# Reading mutations in a nanobody against a Liquorilactobacillus hordei transcriptional regulator

Target, possibly one domain of the regulator: MKKSTVRKVEDILRDYPKIDRYIEKLEQKARYAAETTTITIDENKALNAFKKQRDVIDDCLNECSKDTEKIIKELYFKRYPQFTLNGIVENHIVSVGHNKAYQLRNNFIEDVAKGMGLYDL

Starting nanobody (VHH): QVQLQESGGGLVQAGGSLKLSCTASGLTRNIRLMGWFRQIARKKREFVASIHTNTDVTNYLDSVKGRFIISRDDAKNTLYLQMNSLKPEDTAVYYCAAVLRSGYTIDEDNVDYWGQGTQVTVSS

Predicted structure:
């Protein structure tokens, strides 16, 4: 998978803790627009994209192992991560070694990429 | 199926504190949001606080911000509400609430599972 696709998925994962707030703000705007003006095409596209991101990530989290979940939460869902991937292994946050931890993170990123339709051509 | 059981309610003087607990059992992995609502006699249930199960992002009713703290212990499948600086206006039945991954917001109409409620009474 291309490095540019990996970086794109990582940005999506970093936005996940904010996604409900983004959706709520856009839905609130849509309600006001129905009273005064129509919502823009770009705002509708953003709303649909955020819902897709949320749904894909929720599905991937629901299917993954507990060690994968711990890796993703630490690396992407914290504003200020305490550990790198190596740090997660060395501090026994997960029960797997370095090579397996790398595979677990990479497999999760690939699964999100597939769910988002971002998989490399 | 999810079951929710509250505990920790009771009688407390104004300015006091209580900590509510809610233990979730059953198919809890699909819970996306957990929260607390309260019902003051014959009124609609009012949103109090929520927490996201994967990110721990919280939201609060404006009137409880800075006084109430929602938290959870993932290992115990337990949701908490630490209530500080309690006022007589906080007197209510407090309900634990859970929203499955198919729900995206927490409000009374979108809650998938409710607890039975626990009474909190704050005397003046």
């Amino acid at each position: 998978m291309k490095k540019s696709t990996v970086r794109k998925v990582e940005d999506i994962l970093r936005d996940y803790p904010k996604i409900d707030r983004y959706i709520e703000k856009l839905e609130q705007k849509a309600r006001y627009a129905a009273e005064t003006t129509t919502i823009t095409i770009d705002e509708n596209k953003a709303l649909n994209a955020f819902k897709k991101q949320r749904d894909v990530i929720d599905d991937c989290l629901n299917e993954c192992s507990k060690d994968t979940e711990k890796i993703i939460k630490e690396l992407y869902f914290k504003r200020y991560p305490q550990f790198t991937l190596n740090g997660i292994v060395e501090n026994h946050i997960v029960s797997v070694g370095h090579n397996k931890a790398y595979q677990l993170r990479n497999n999760f990123i690939e699964d999100v990429a597939k769910g988002m339709g971002l998989y490399d051509l | 199926q999810v079951q929710l059981q509250e505990s920790g309610g009771g009688l407390v003087q104004a300015g006091g504190s209580l900590k509510l607990s809610c233990t979730a059992s059953g198919l809890t992995r699909n819970i996306r949001l957990m929260g607390w609502f309260r019902q003051i006699a014959r009124k609609k249930r009012e949103f109090v606080a929520s927490i996201h199960t994967n990110t721990d992002v919280t939201n609060y009713l404006d009137s409880v911000k800075g006084r109430f703290i929602i938290s959870r212990d993932d290992a115990k499948n337990t949701l908490y509400l630490q209530m500080n600086s309690l006022k007589p206006e906080d007197t209510a039945v407090y309900y634990c609430a859970a929203v499955l991954r198919s729900g995206y917001t927490i409000d009374e109409d979108n809650v998938d599972y409710w607890g039975q409620g626990t009474q909190v009474t704050v005397s003046s």

The site is mostly helical, spanning target residues Y16 to E24 and R54 to F77, and mixes charged and hydrophobic side chains. All structures and binding changes here are predictions, not measurements.

Numbering is sequential along each chain, not an antibody scheme. Mutations always belong to the nanobody, and each variant is compared with the template, the best design so far. The starting nanobody has no reliable pose.

## 1. R32K/N54F

Problem: What does R32K/N54F do in CDR1 and CDR2?

Solution: It is predicted to be beneficial and becomes the template. A pose emerges, with F54 against target L61 and E69, although K32 sits near the like-charged target R54. Either mutation could be responsible.

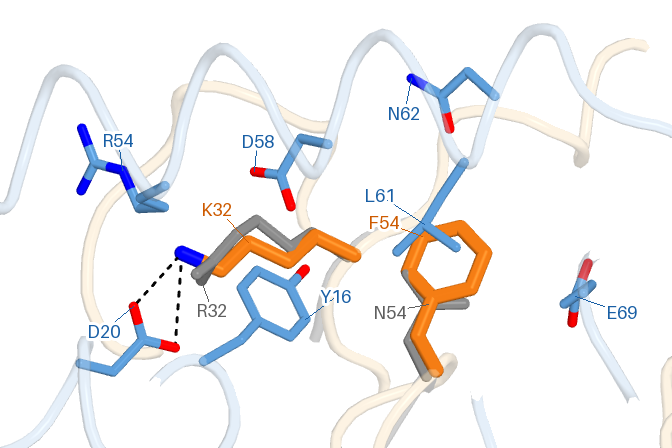
R32K/N54F near target R54, L61 and E69, with old side chains gray, new ones orange and target residues blue. Each close-up shows one of several predicted models, with close polar atoms joined by dashes; the text follows the consensus of the predictions, so the two can differ.

## 2. K32D/V57T

Problem: How does K32D/V57T fare?

Solution: It comes out far behind in the prediction, with no dependable pose. Aspartate might relieve repulsion from target R54, but target D58 is also nearby. V57T, altering a light contact with target P17 and R21, could also be responsible.

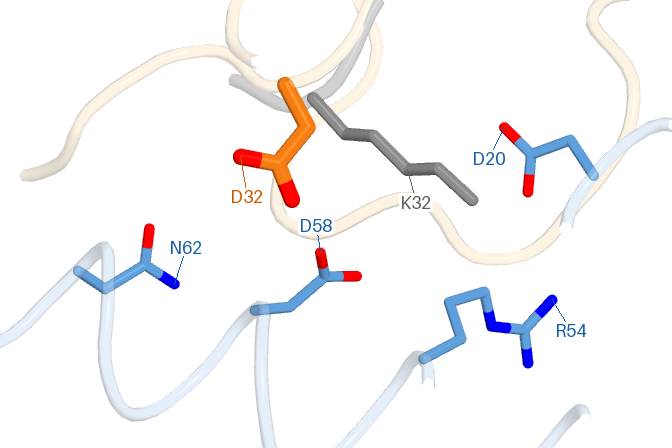
K32D, overlaid on the template's pose, near target R54 and D58.

## 3. F54Y/T105R

Problem: What follows from F54Y/T105R, in CDR2 and CDR3?

Solution: The pair is predicted to be neutral, so the template stays. Y54 keeps the packing against target L61 and E69. R105 trades a glancing contact with target E24 for a salt bridge to E27, and nanobody H52 hydrogen-bonds to target Y16, without net benefit.

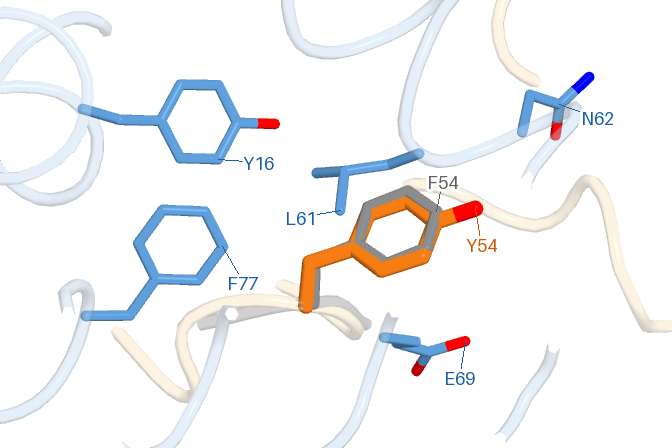
F54Y beside target L61 and E69.

## 4. V57R/S102N

Problem: What happens with V57R/S102N?

Solution: This variant underperforms badly in silico and cannot be placed reliably. V57 grazed target P17 and R21, while S102 grazed R54, D55 and D58. Arginine may be repelled by target R21, but the two effects cannot be separated.

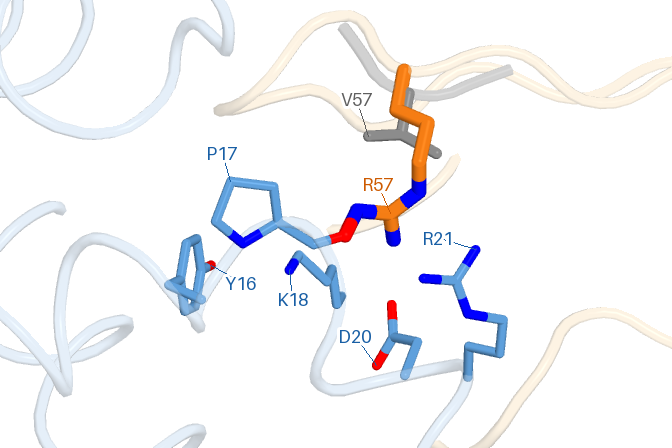
V57R near target P17 and R21.

## 5. K32F

Problem: What does K32F do alone?

Solution: It comes out ahead in the prediction and is kept. Phenylalanine packs against target D58 and removes the positive charge near target R54, plausibly outweighing a lost hydrogen bond between nanobody R29 and the target L61 backbone.

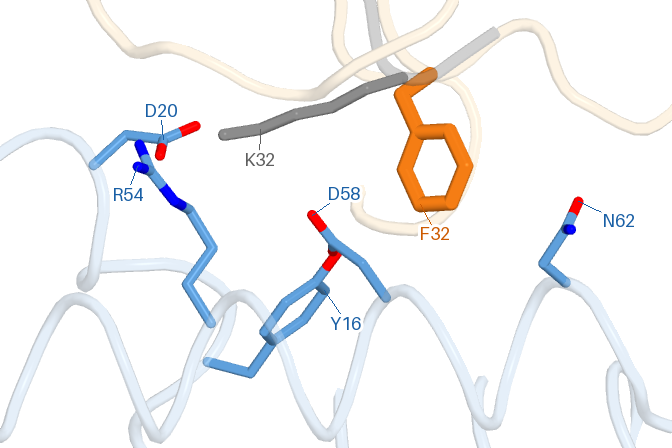
K32F near target R54 and D58.

## 6. S102H/G103K

Problem: How does CDR3 respond to S102H/G103K?

Solution: The prediction is neutral, and neither mutation is kept. H102 only brushes target D58, where serine hydrogen-bonded, and K103 loses glycine's backbone bond to target D20. A new salt bridge from nanobody R101 to target D59 may compensate.

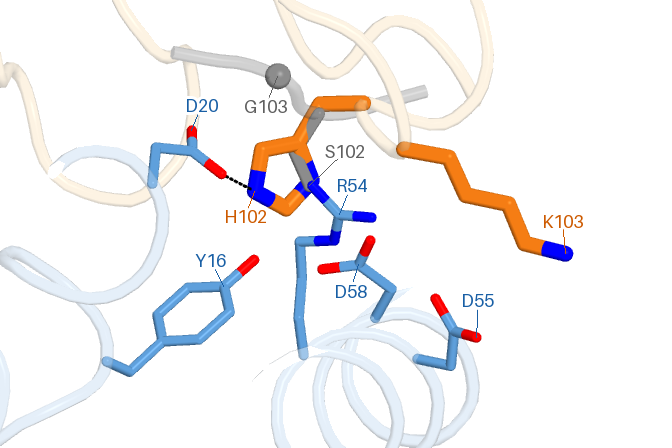
S102H/G103K near target D20 and D58.

## 7. R29Q/F54W

Problem: Where does R29Q/F54W stand?

Solution: Far behind in the prediction, with an uncertain pose. R29 had no stable contact, whereas F54 nestled against target L61, E69 and F77. Tryptophan may be too bulky there, though R29Q is not excluded.

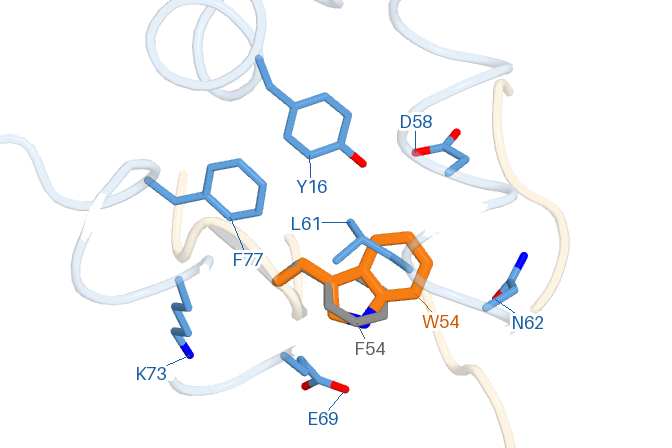
F54W among target L61, E69 and F77.

## 8. F54Y/S102D

Problem: What is the effect of F54Y/S102D?

Solution: It is predicted to be strongly deleterious, and no reliable pose remains. Tyrosine was tolerated in variant 3, on an earlier template, so suspicion falls on S102D, which puts a negative charge where serine hydrogen-bonded to target D58.

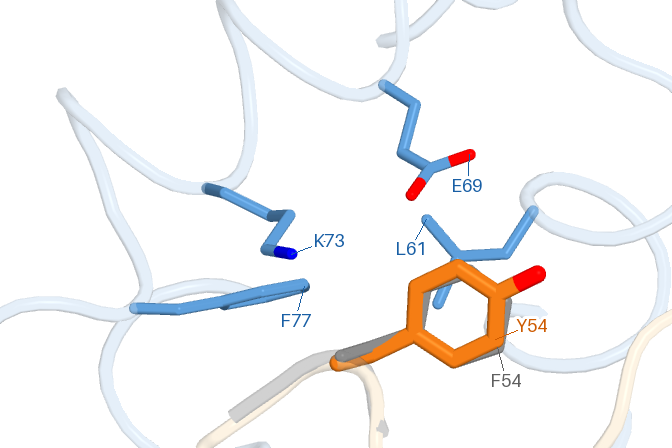
F54Y, overlaid on the template's pose, near target L61, E69 and F77.

## 9. T55G

Problem: How does T55G in CDR2 compare?

Solution: It underperforms by a wide margin in silico, leaving the pose undetermined. Threonine packed against target Y16, P17 and F77. Glycine removes that side chain and may also loosen the loop.

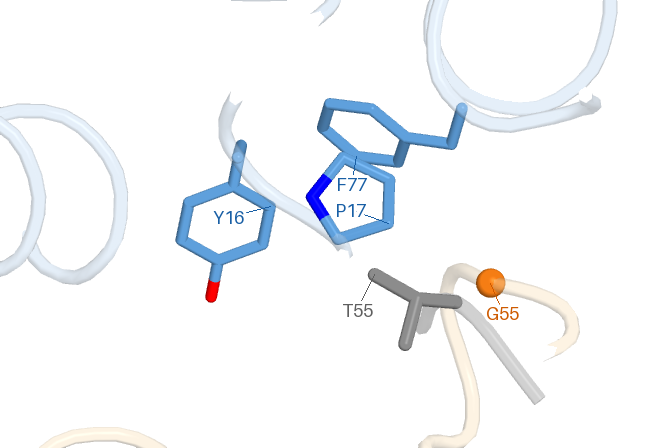
T55G beside target Y16, P17 and F77.

## 10. H52S/F54D

Problem: What does H52S/F54D do to CDR2?

Solution: The prediction puts it far behind, without a trustworthy pose. Two rings disappear: H52 against target Y16, and F54 against target L61, E69 and F77. Aspartate may also repel E69, but neither mutation is isolated.

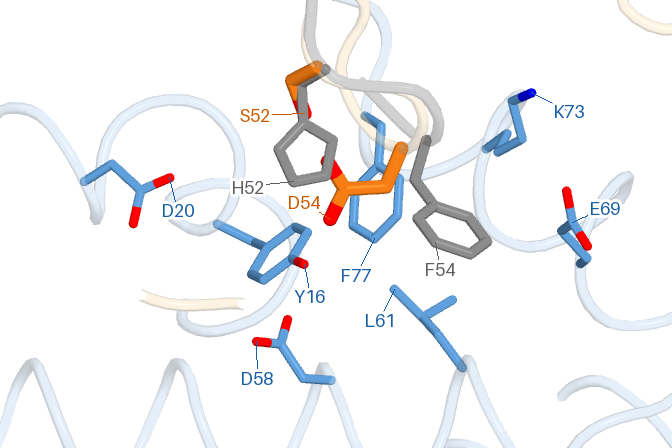
H52S/F54D, overlaid on the template's pose, near target Y16, L61, E69 and F77.

## 11. S102T

Problem: What does S102T change?

Solution: It is predicted to be neutral, and serine stays. Threonine packs against target D58 instead of hydrogen-bonding to it, while the nanobody G103 backbone gains a bond to target R54, apparently an even trade.

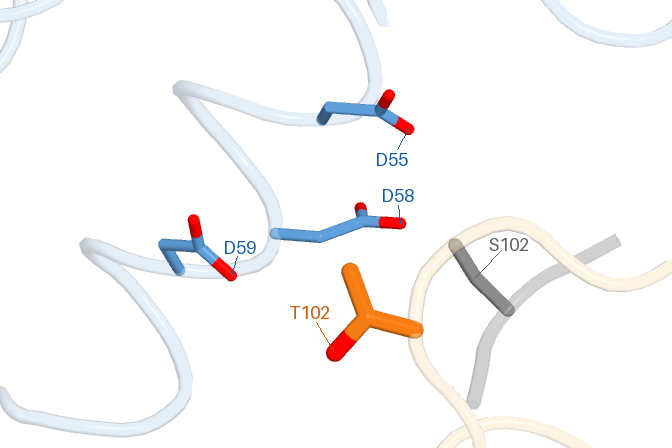
S102T near target D55, D58 and D59, with the old binder overlaid on the new pose.

## 12. Y104R/T105V

Problem: How does Y104R/T105V fare in CDR3?

Solution: It outperforms the template in silico and replaces it. Y104 lay against target D20, R21 and E24, and T105 grazed E24, yet neither replacement makes a lasting contact. Nanobody N30 also loses its hydrogen bond to target N62. The contacts do not explain this gain.

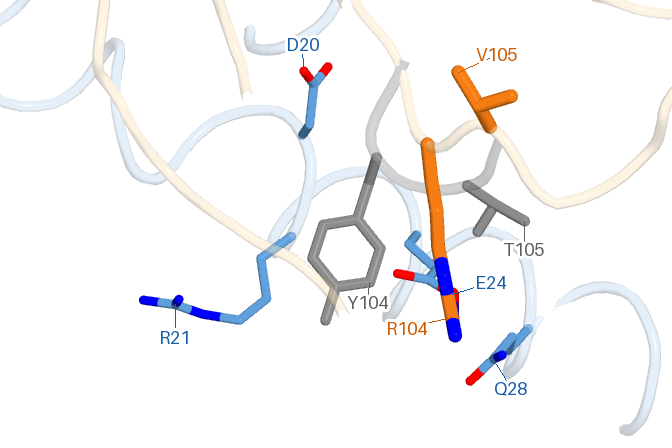
Y104R/T105V near target D20, R21 and E24.

## 13. N30T/F32T

Problem: What follows from N30T/F32T in CDR1?

Solution: The pair is predicted to be highly deleterious, with no credible pose. N30 only skimmed target N62, while F32 covered D58 and N62. Losing the ring is the likelier cause, though both changed together.

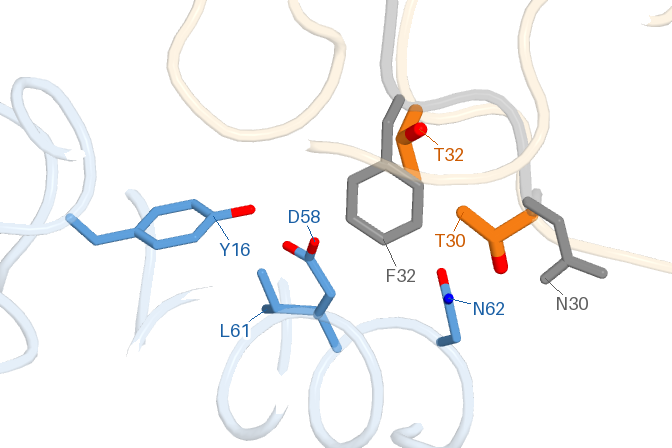
N30T/F32T near target D58 and N62.

## 14. F54N

Problem: What happens when F54N restores the starting residue?

Solution: It comes out far behind in the prediction. Asparagine still contacts target L61, touches F77 and hydrogen-bonds to E69, while nanobody R29 loses a bond to the target C64 backbone. This single mutation suggests that a polar bond cannot replace the ring's hydrophobic packing.

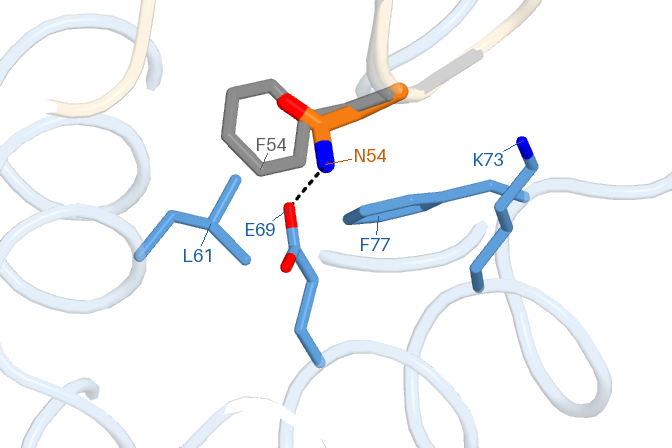
F54N among target L61, E69 and F77.

## 15. R104Y/N110Q

Problem: How does R104Y/N110Q compare?

Solution: It is predicted to be beneficial, giving a new template. Unlike arginine, Y104 rests against target E24, and the nanobody S102 backbone gains a hydrogen bond to target D58. Neither residue at CDR3 position 110 holds a target contact. Since variant 12 improved while losing Y104, tyrosine cannot simply take the credit.

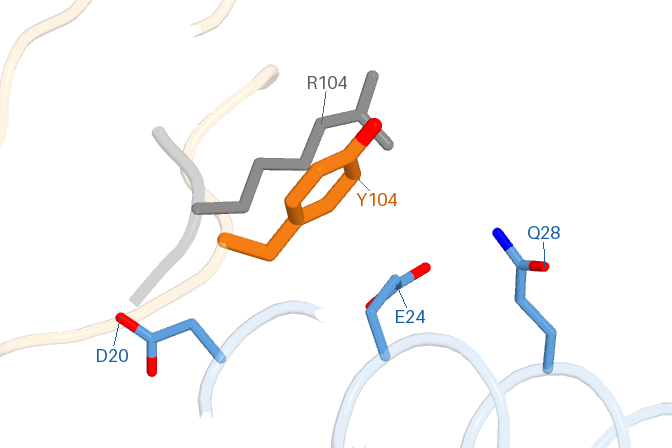
R104Y near target D20 and E24.

## 16. G103R

Problem: What does G103R do alone?

Solution: It underperforms in silico and is dropped. The backbone hydrogen bond to target D20 survives, but arginine adds no salt bridge. The contacts leave the loss unexplained, and lysine here was tolerated alongside S102H.

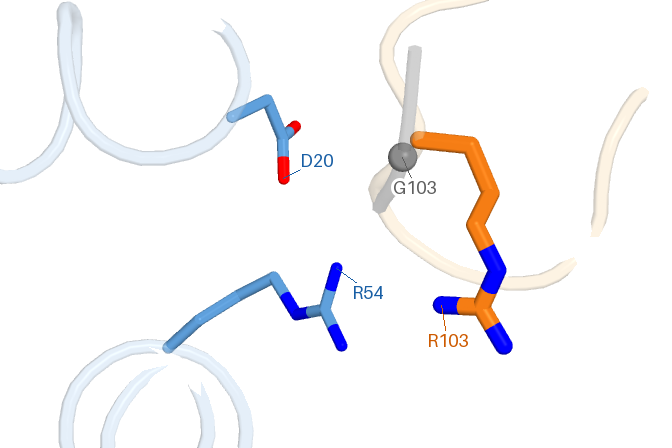
G103R near target D20 and R54.

## 17. Y104F

Problem: What is the effect of Y104F?

Solution: It is predicted to be neutral, so tyrosine stays. Both rings lie against target E24, suggesting that the hydroxyl contributes little.

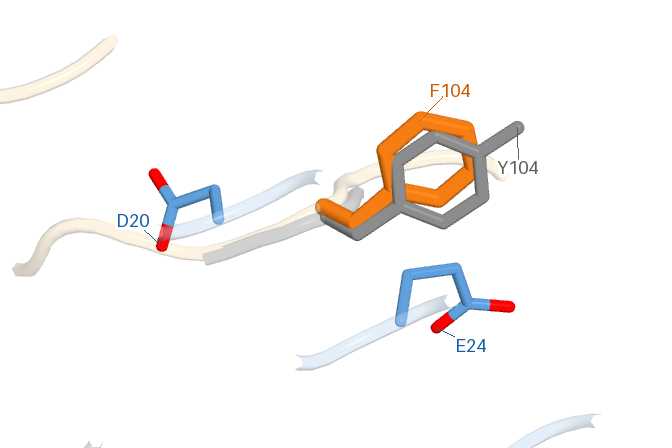
Y104F near target D20 and E24.

## What this target wants

The best design is variant 15: QVQLQESGGGLVQAGGSLKLSCTASGLTRNIFLMGWFRQIARKKREFVASIHTFTDVTNYLDSVKGRFIISRDDAKNTLYLQMNSLKPEDTAVYYCAAVLRSGYVIDEDQVDYWGQGTQVTVSS

It carries R32F/N54F/T105V/N110Q, has a confidently modelled interface and comes out far ahead of the start in the prediction.

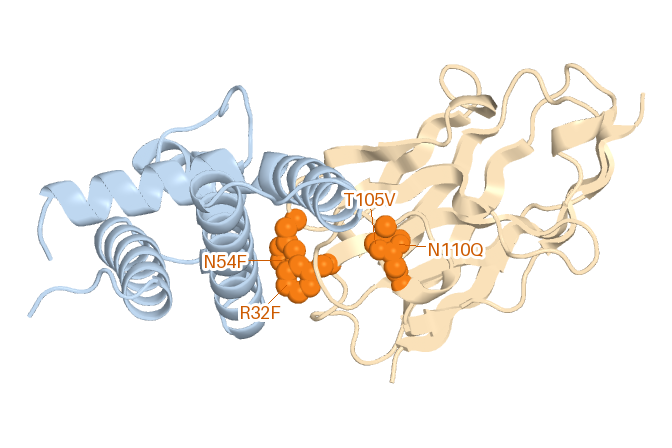
The final complex, with the target pale blue, the nanobody pale orange and side chains differing from the start as orange spheres.

The predictions favor phenylalanine at two nanobody positions: F54 against target L61, E69, K73 and F77, and F32 against target D58, L61 and N62. T55 covers target Y16, P17 and F77, flanked by H52 on Y16 and V57 on P17. Single mutations support F32, F54 and T55 most directly.

In CDR3, the predictions suit a small hydroxyl side chain at 102, where serine hydrogen-bonds to target Y16 and D58, and glycine at 103, whose backbone bonds to target D20. Either tyrosine or phenylalanine serves at 104. V105 and Q110 have no established individual role.

Polar contacts complete the modelled interface: nanobody R29 to the target N62 and C64 backbone, N30 to target N62, the T53 backbone to target K73, and framework D74 to target K66.

The predictions argue against asparagine at 54, glycine at 55 and arginine at 103. Paired mutations also cast doubt on aspartate at 32, 54 or 102, threonine at 32, tryptophan at 54 and arginine at 57. Despite the site's many charges, they favor well-fitted packing over added charged side chains.